Mutating a minibinder against a Pseudomonadota hydrolase

The target is a hydrolase from Pseudomonadota: MGGHRAVVFDLDGLMIDTERVALECWLEAASAAGWEVSRETCLALVGLGQRESRQALLDRMGGRFPLTEVSARGRERYLQRLRSEGVSVKPGLVELLDWLAASEVPVAVATSTQHALAIEKLALAGLDGRFETIVCGDQVPRGKPAPDVYREAVARIDTDPAQCVALEDSEIGLRAAHAAGLACIVVPDLMPPSPEFEPLAHAIVPSLREARELLAAMLRADVG

The starting binder is: MDDEELYTPEEERKIYTKYFLRQYFNFLEVLKKAKKKAKSGKFSDKDLEDFLKSPKVQNFFALIAFLKRKGFTDEELEELIKNAR

This is the structural model for those sequences.
């Protein structure tokens, strides 16, 4: 019955428009290596584990596909592009953060991204100082869809998981938040959750603005 | 696989040093308030519990543990604090 008291944010694809940039950089790296990989092929691999994604890509492109080289070049392009162009925030994010801060609602970040990169991305997005609690993939034993990043974030903000709302863009993030006991609002980025996992979501909404409307109701419901 | 090699060790340490000092100042803010209340003689067991459970305190101690796993020594972290005062 208790209302919700805190919000835990995913980073890439939810707060910041970085998944699109990563995909573009990877495709450019493949093209530079002489390989044509369709955007549709890459999107079909989103949501698969790293091993499954690698194998599916090799099955489609053949065993000669230079996956290690393309991925390394893609990451290099990605970091360079973020530094040169900056990092775009998702529509409605700043308004949502301002509203939560004014309402004194605790916030945290729970991300699969490595700590150093997460810090740089937040700074490049103009969000440094907005979050004092940031839990990253290299700070926990298991990455999403395991609950570890969310469990750690909730513990650090000293809140009951059942009183926290996660904001996620992805199926693996939805599964992680659910496994940690958080209600999860999904704002899809590149791909929505599959039908198998949709029932785990508290809601699936098209933007952070609609997520804010739900949060207003969920946070107010704890008045009693 | 190779996403762990985005930064040189020097770049990583520069990023972590800046972040560490920011978290230290957040911790210091909470510590300063706790010290003031302790000087007044009104510091209860509940006050100590609230201090230790504070996100700023928890985040700072978690960061120290993480940075030590990344190779920072106690002496390095202490020197950063001294130089920032």
């Amino acid at each position: 019955m208790g209302g919700h008291r805190a919000v835990v944010f995913d980073l890439d694809g939810l707060m910041i428009d970085t998944e699109r940039v990563a995909l573009e950089c990877w495709l450019e790296a493949a093209s530079a290596a002489g390989w044509e990989v369709s955007r549709e092929t890459c999107l079909a691999l989103v949501g698969l584990g790293q091993r499954e994604s690698r194998q599916a890509l090799l099955d489609r492109m053949g065993g000669r596909f230079p996956l290690t080289e393309v991925s390394a070049r893609g990451r290099e392009r990605y970091l360079q592009r973020l530094r040169s162009e900056g990092v775009s925030v998702k529509p409605g994010l700043v308004e949502l953060l301002d509203w939560l801060a004014a309402s004194e609602v605790p916030v945290a970040v729970a991300t699969s991204t490595q700590h150093a990169l997460a810090i740089e991305k937040l700074a490049l997005a103009g969000l440094d100082g907005r979050f004092e609690t940031i839990v990253c993939g290299d700070q926990v034993p298991r990455g999403k869809p395991a609950p570890d990043v969310y469990r750690e974030a909730v513990a650090r903000i000293d809140t009951d998981p059942a009183q926290c709302v996660a904001l996620e863009d992805s199926e693996i993030g939805l599964r992680a938040a659910h496994a940690a006991g958080l209600a999860c609002i999904v704002v899809p980025d590149l791909m929505p959750p599959s039908p198998e996992f949709e029932p785990l979501a508290h809601a699936i909404v098209p933007s952070l603005r609609e997520a804010r409307e739900l949060l207003a109701a969920m946070l107010r419901a704890d008045v009693g | 696989m190779d996403d762990e090699e985005l930064y040189t060790p020097e770049e990583e340490r520069k990023i972590y040093t800046k972040y560490f000092l920011r978290q230290y100042f957040n911790f210091l803010e909470v510590l300063k308030k706790a010290k003031k209340k302790a000087k007044s003689g009104k510091f209860s067991d509940k006050d100590l519990e609230d201090f230790l459970k504070s996100p700023k305190v928890q985040n700072f101690f978690a960061l120290i543990a993480f940075l030590k796993r990344k190779g920072f020594t106690d002496e390095e972290l202490e020197e950063l604090i001294k130089n920032a005062r």

Every structure and every effect on binding described here is a computational prediction, not a measurement.

Round 1 tries I15V, and predicted binding is weaker. In the binder's first helix, Ile15 rests against the target's Ala116 and Ile119. Valine reaches the same pair but, being one carbon smaller, probably fills this hydrophobic patch less well. The starting design remains the baseline.

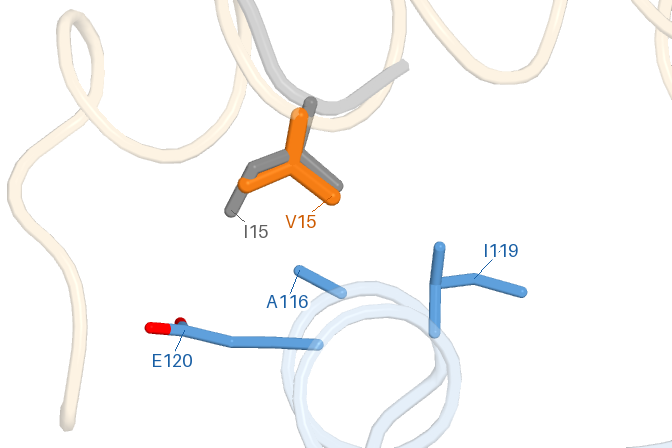
I15V beside target Ala116, Ile119 and Glu120, with the old side chain gray, the new one orange and target residues blue. Throughout, dashed lines are the polar contacts of just the one model drawn; only those that persist from model to model count as bonds in the text.

Round 2, D2G+I15G, is predicted to impair binding severely, and the binder can no longer be placed reliably. Its loop residue Asp2 had a backbone hydrogen bond with target Arg75. Glycine removes the hydrophobic side chain at binder position 15 and tends to destabilize helices, a plausible cause, though either mutation could contribute.

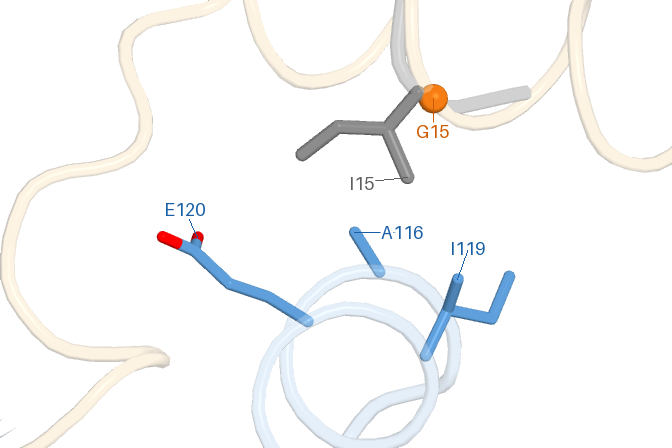
I15G laid onto the baseline pose, near target Ala116, Ile119 and Glu120.

Round 3 brings N26R+K53R, and predicted binding is stronger. In the first helix, Asn26 had no lasting partner, whereas Arg26 lies against target Glu132. In the second, Arg53 turns lysine's simple contact with target Asp158 into a salt bridge. Long, positive arginines seem to suit these acidic residues, and both go into the baseline with the credit undivided.

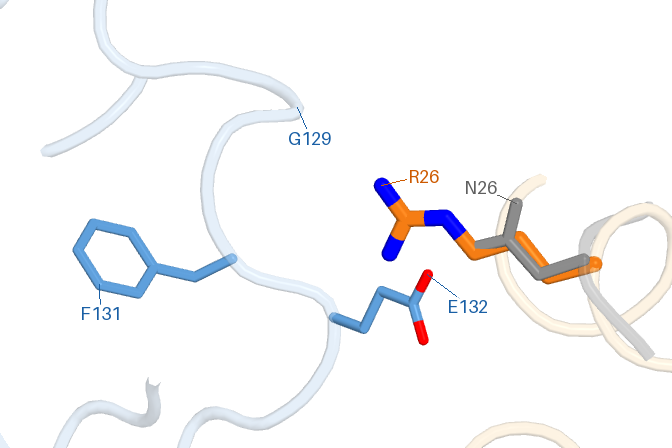
N26R with target Gly129, Phe131 and Glu132.

In round 4, D3E is predicted to be harmless. The binder's Asp3, in the N-terminal loop, touches target Leu117, and glutamate gives that up, suggesting the contact is worth little. The baseline stays.

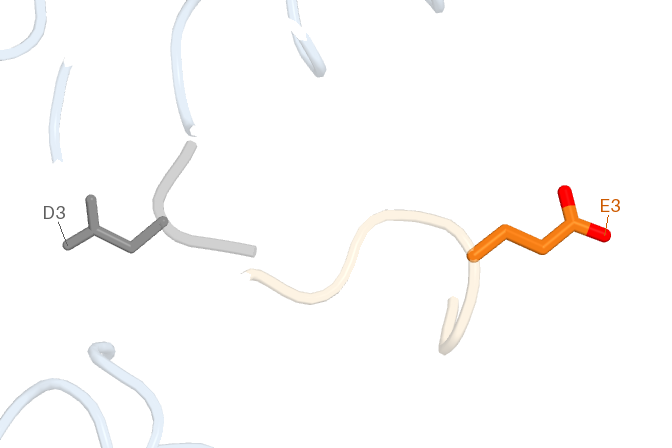
D3E, with the old binder laid onto the new pose.

E5D, in round 5, leaves predicted binding about the same and is not kept. The binder's loop residue Glu5 only grazes target Gln114, so the shorter aspartate has little to lose by falling out of reach.

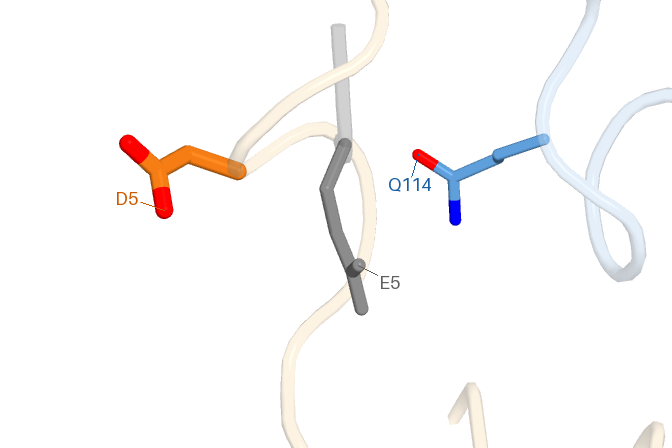
E5D next to target Gln114.

Round 6 combines D2Q+E5H+Y19L+N59L and is predicted to bind far more weakly, with no dependable placement. Binder positions 2 and 5 were marginal, but Tyr19 in the first helix covered target His115 and Ile119, and Asn59 in the third hydrogen-bonded to target Thr133 and the Glu132 backbone. Leucine supplies neither a ring nor a polar amide, making these two mutations the likelier culprits.

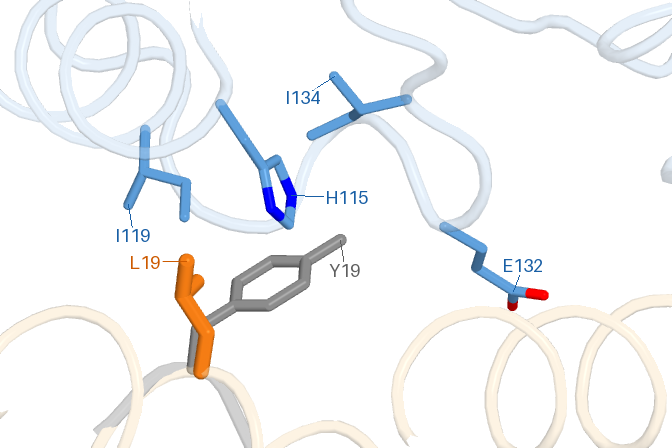
Y19L laid onto the baseline pose, among target His115, Ile119, Glu132 and Ile134.

With Y19F+R53N in round 7, predicted binding is much weaker. The binder's Phe19 still meets target His115 and Ile119 and adds Ile134, while Asn53 loses the salt bridge to target Asp158. Elsewhere, binder Arg26 gains a hydrogen bond to the target's Gly129 backbone, and binder Leu6 leaves target Leu79. The missing salt bridge is a reasonable suspect, but the tyrosine hydroxyl may also matter.

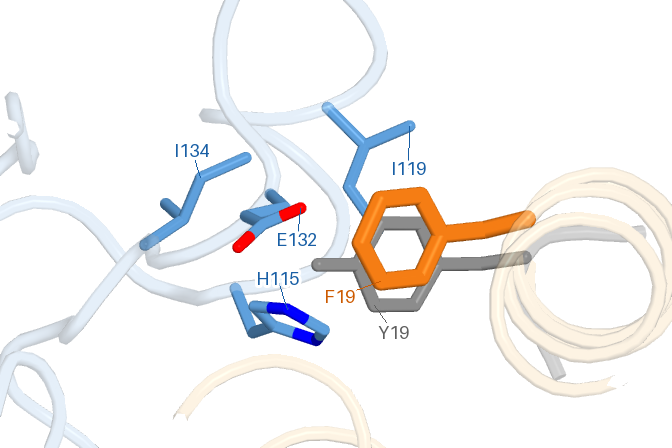
Y19F among target His115, Ile119, Glu132 and Ile134.

Round 8 tests D3A, which is predicted to be neutral. Alanine drops both the charge and the contact with target Leu117, again suggesting that binder position 3 contributes little. The baseline keeps aspartate.

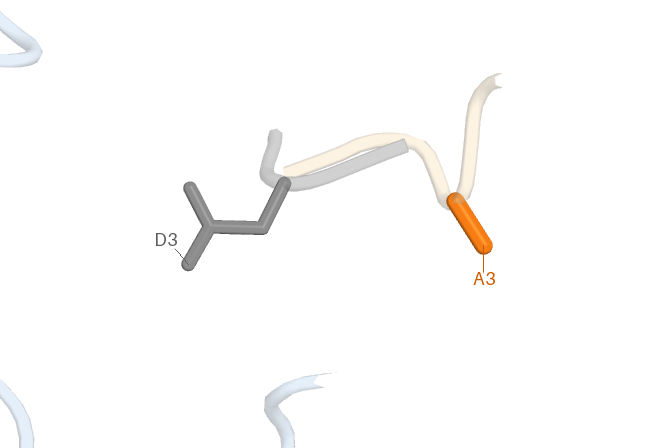
D3A, with the old binder superimposed on the new pose.

Round 9, E4F+L6D+Y16L+D45K, is predicted to be very harmful. In the binder's loop, Phe4 finds a patch including target Trp26 and Tyr78, while Asp6 trades leucine's packing against target Arg75 and Leu79 for a backbone hydrogen bond with Arg75 and contact with Gln114. In the first helix, Leu16 keeps only target Ala116, losing His115, Ile119 and a hydrogen bond. Binder Lys45 stays out of the interface, and binder Glu12 ends up near the like-charged target Asp138. New contacts apparently fail to offset the disruption, though no single mutation can be blamed.

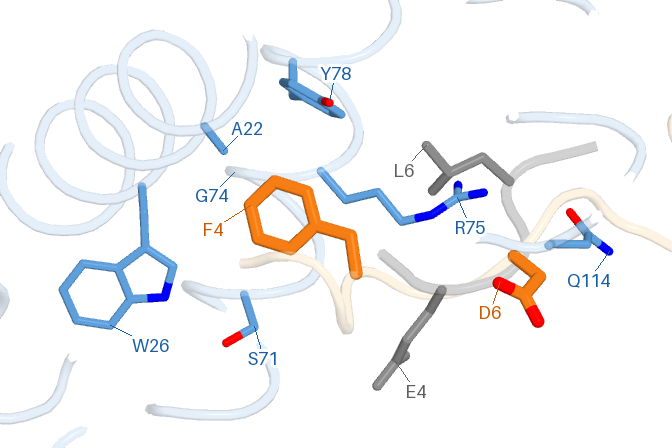
E4F+L6D with target residues including Trp26, Arg75, Tyr78 and Gln114.

In round 10, L63E is predicted to improve binding. Leu63, in the binder's third helix, hardly reached target His115, whereas glutamate lies against it and forms a hydrogen bond, probably a better match for the polar ring. Binder Tyr19 and Ala62 also pick up target Ile134 and Arg156 respectively, while binder Tyr16 loses target Ile119 and its hydrogen bond to the Ala116 backbone. Glu63 joins the baseline.

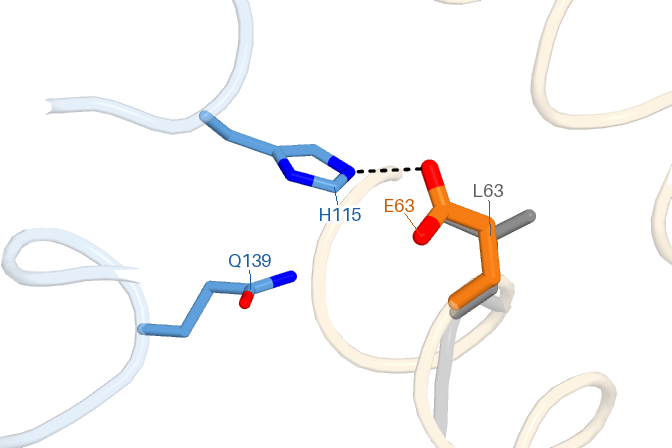
L63E with target His115 and Gln139.

Predicted binding is weaker for round 11's M1V+Y7K+N59L+F66T. The binder sits differently, with position 1 still peripheral. Its Lys7 loses the loop tyrosine's contacts with target Leu79, Ala116 and Leu117 and the hydrogen bond to Glu120. Binder Leu59 swaps its hydrogen bonds for contact with target Arg151, and binder Thr66 meets target Arg142 instead of His115, Asp138 and Gln139. Together, the replaced side chains probably helped fix the orientation.

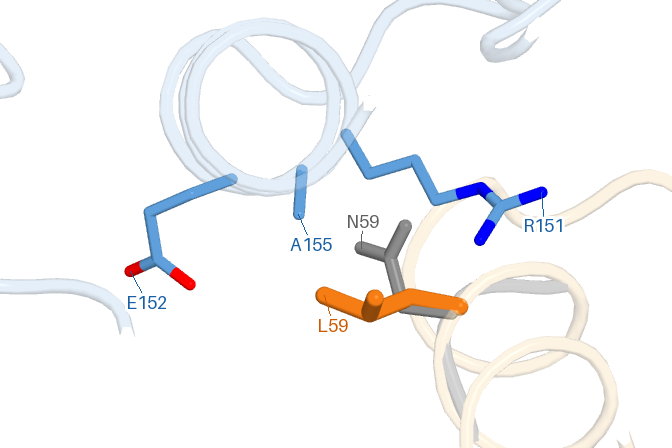
N59L near target Arg151, Glu152 and Ala155, with the old binder laid onto the new pose.

Round 12 pairs D3E+L6I, with essentially no change in predicted binding. The binder's Ile6 covers target Arg75, Leu79 and Leu117 just as leucine did, and its Glu3 only skims target Gln114. The baseline is unchanged.

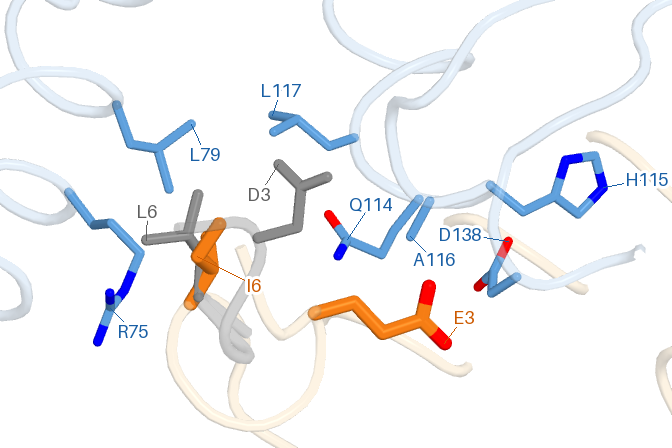
D3E+L6I near target Arg75, Leu79, Gln114 and Leu117, with the old binder laid onto the new pose.

Round 13 takes D3E alone, and it is predicted to be harmless. Either acid merely brushes the target around Arg75 and Gln114, consistent with a loosely held loop position. It is not adopted here.

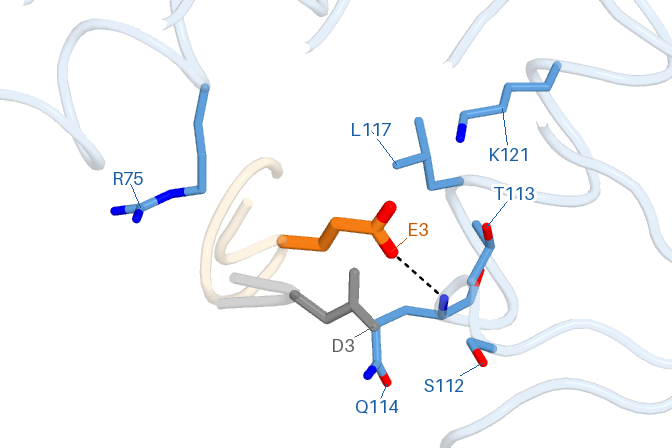
D3E with target residues including Arg75, Ser112 and Gln114.

The round 14 variant, D3E+L6I+Y16L+K56R, is predicted to bind more tightly. Binder Glu3 has no stable partner, while Ile6 holds target Leu79 and Leu117, and Leu16 retains target His115 and Ala116. In the third helix, Arg56 preserves lysine's salt bridge to target Glu132. New salt bridges link binder Arg26 to that same glutamate and binder Glu11 to target Arg83, although binder Glu12 nears target Asp138 and binder Glu63 loses its packing against target His115. The added bridges may explain the gain. Since D3E+L6I was neutral, Y16L, K56R or the combination is probably responsible, and all four enter the baseline.

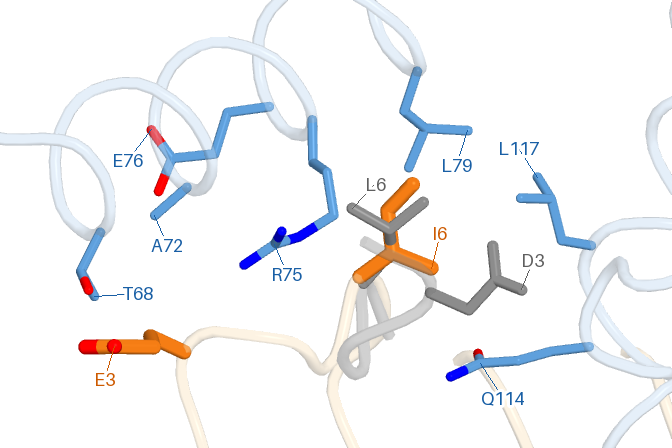
L6I+D3E with target residues including Arg75, Leu79 and Leu117.

R69Y makes little difference to predicted binding in round 15 and is not kept. At this third-helix position, arginine just reaches target Gln139 and tyrosine just reaches Asp138. Binder Glu4 loses contact with target Arg75 at no evident cost.

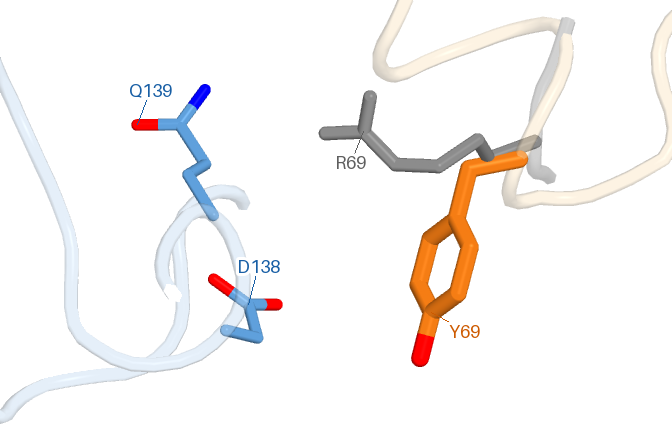
R69Y beside target Asp138 and Gln139.

Round 16 introduces E3R+Y7E+R56D+E63K, and predicted binding is far weaker, with no trustworthy arrangement of the complex. In the baseline geometry, binder Glu7 would face target Glu120 and binder Asp56 would face target Glu132, replacing a hydrogen bond and a salt bridge with likely repulsion. Binder Lys63 also removes the carboxylate that bonded to target His115. Their separate costs are unknown.

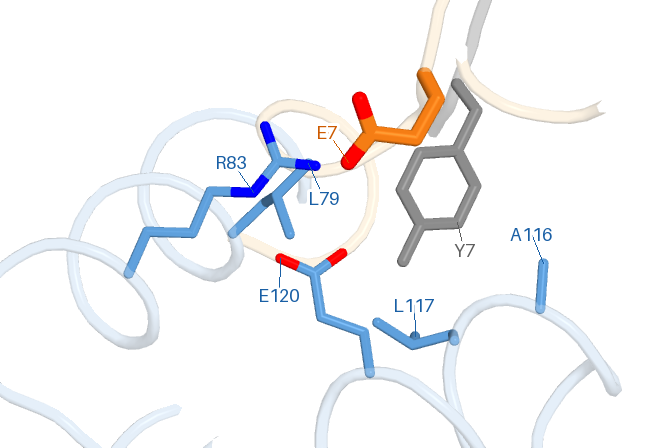
Y7E laid onto the baseline pose, near target Leu79, Arg83, Ala116, Leu117 and Glu120.

In round 17, I15F+P55R is predicted to impair binding greatly. Binder Phe15 keeps target Ala116 and Ile119 and adds Glu120, while Arg55 in the third helix touches target Ile157 as proline did, so the direct contacts do not explain the drop. Elsewhere, binder Tyr7 leaves target Leu79 and bonds to the Ala116 backbone, binder Glu4 leaves target Arg75, and binder Arg22 loses its hydrogen bond to the target's Asp128 backbone. The bulkier ring or the loss of proline may disturb the overall fit.

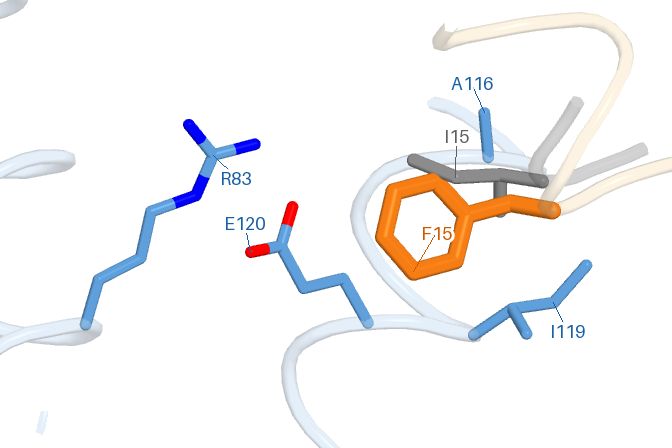
I15F with target Arg83, Ala116, Ile119 and Glu120.

The best design is the one from round 14, carrying D3E+L6I+Y16L+N26R+K53R+K56R+L63E. It is predicted to bind much more tightly than the start, with a confidently modelled interface.

Its sequence is: MDEEEIYTPEEERKILTKYFLRQYFRFLEVLKKAKKKAKSGKFSDKDLEDFLRSPRVQNFFAEIAFLKRKGFTDEELEELIKNAR

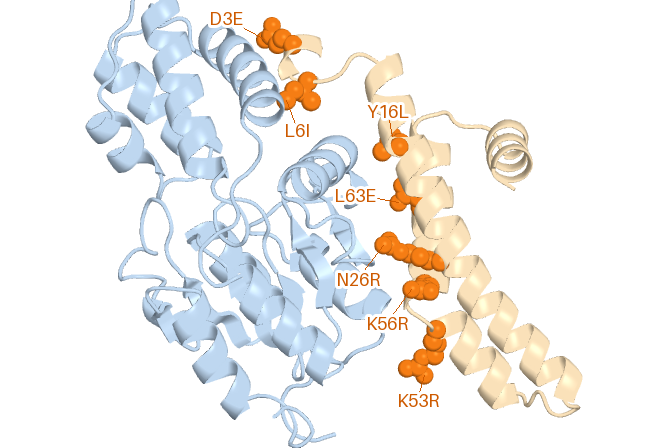
The whole final complex, with the target pale blue, the binder pale orange and side chains that differ from the start as orange spheres.

The predictions favor a binder that covers the target's Leu79, His115, Ala116, Leu117, Ile119 and Ile134 with well-fitted hydrophobic side chains. On the binder, that means leucine or isoleucine at 6, isoleucine at 15, leucine or tyrosine at 16, and tyrosines at 7 and 19, with Tyr7 also hydrogen-bonding to target Glu120.

Around that patch, they favor binder arginines at 26, 53 and 56 facing target Glu132 and Asp158, asparagine at 59 for target Thr133 and the Glu132 backbone, and glutamate at 63 with phenylalanine at 66 for target His115. Of these preferences, only those at 15 and 63 rest on single mutations. Binder positions 3, 5 and 69 tolerate the substitutions tried alone. The predictions argue against shrinking position 15 and, less conclusively, against enlarging it, stripping the rings at 7, 19 and 66, removing the hydrogen bonds at 59, or setting acids opposite the target's glutamates.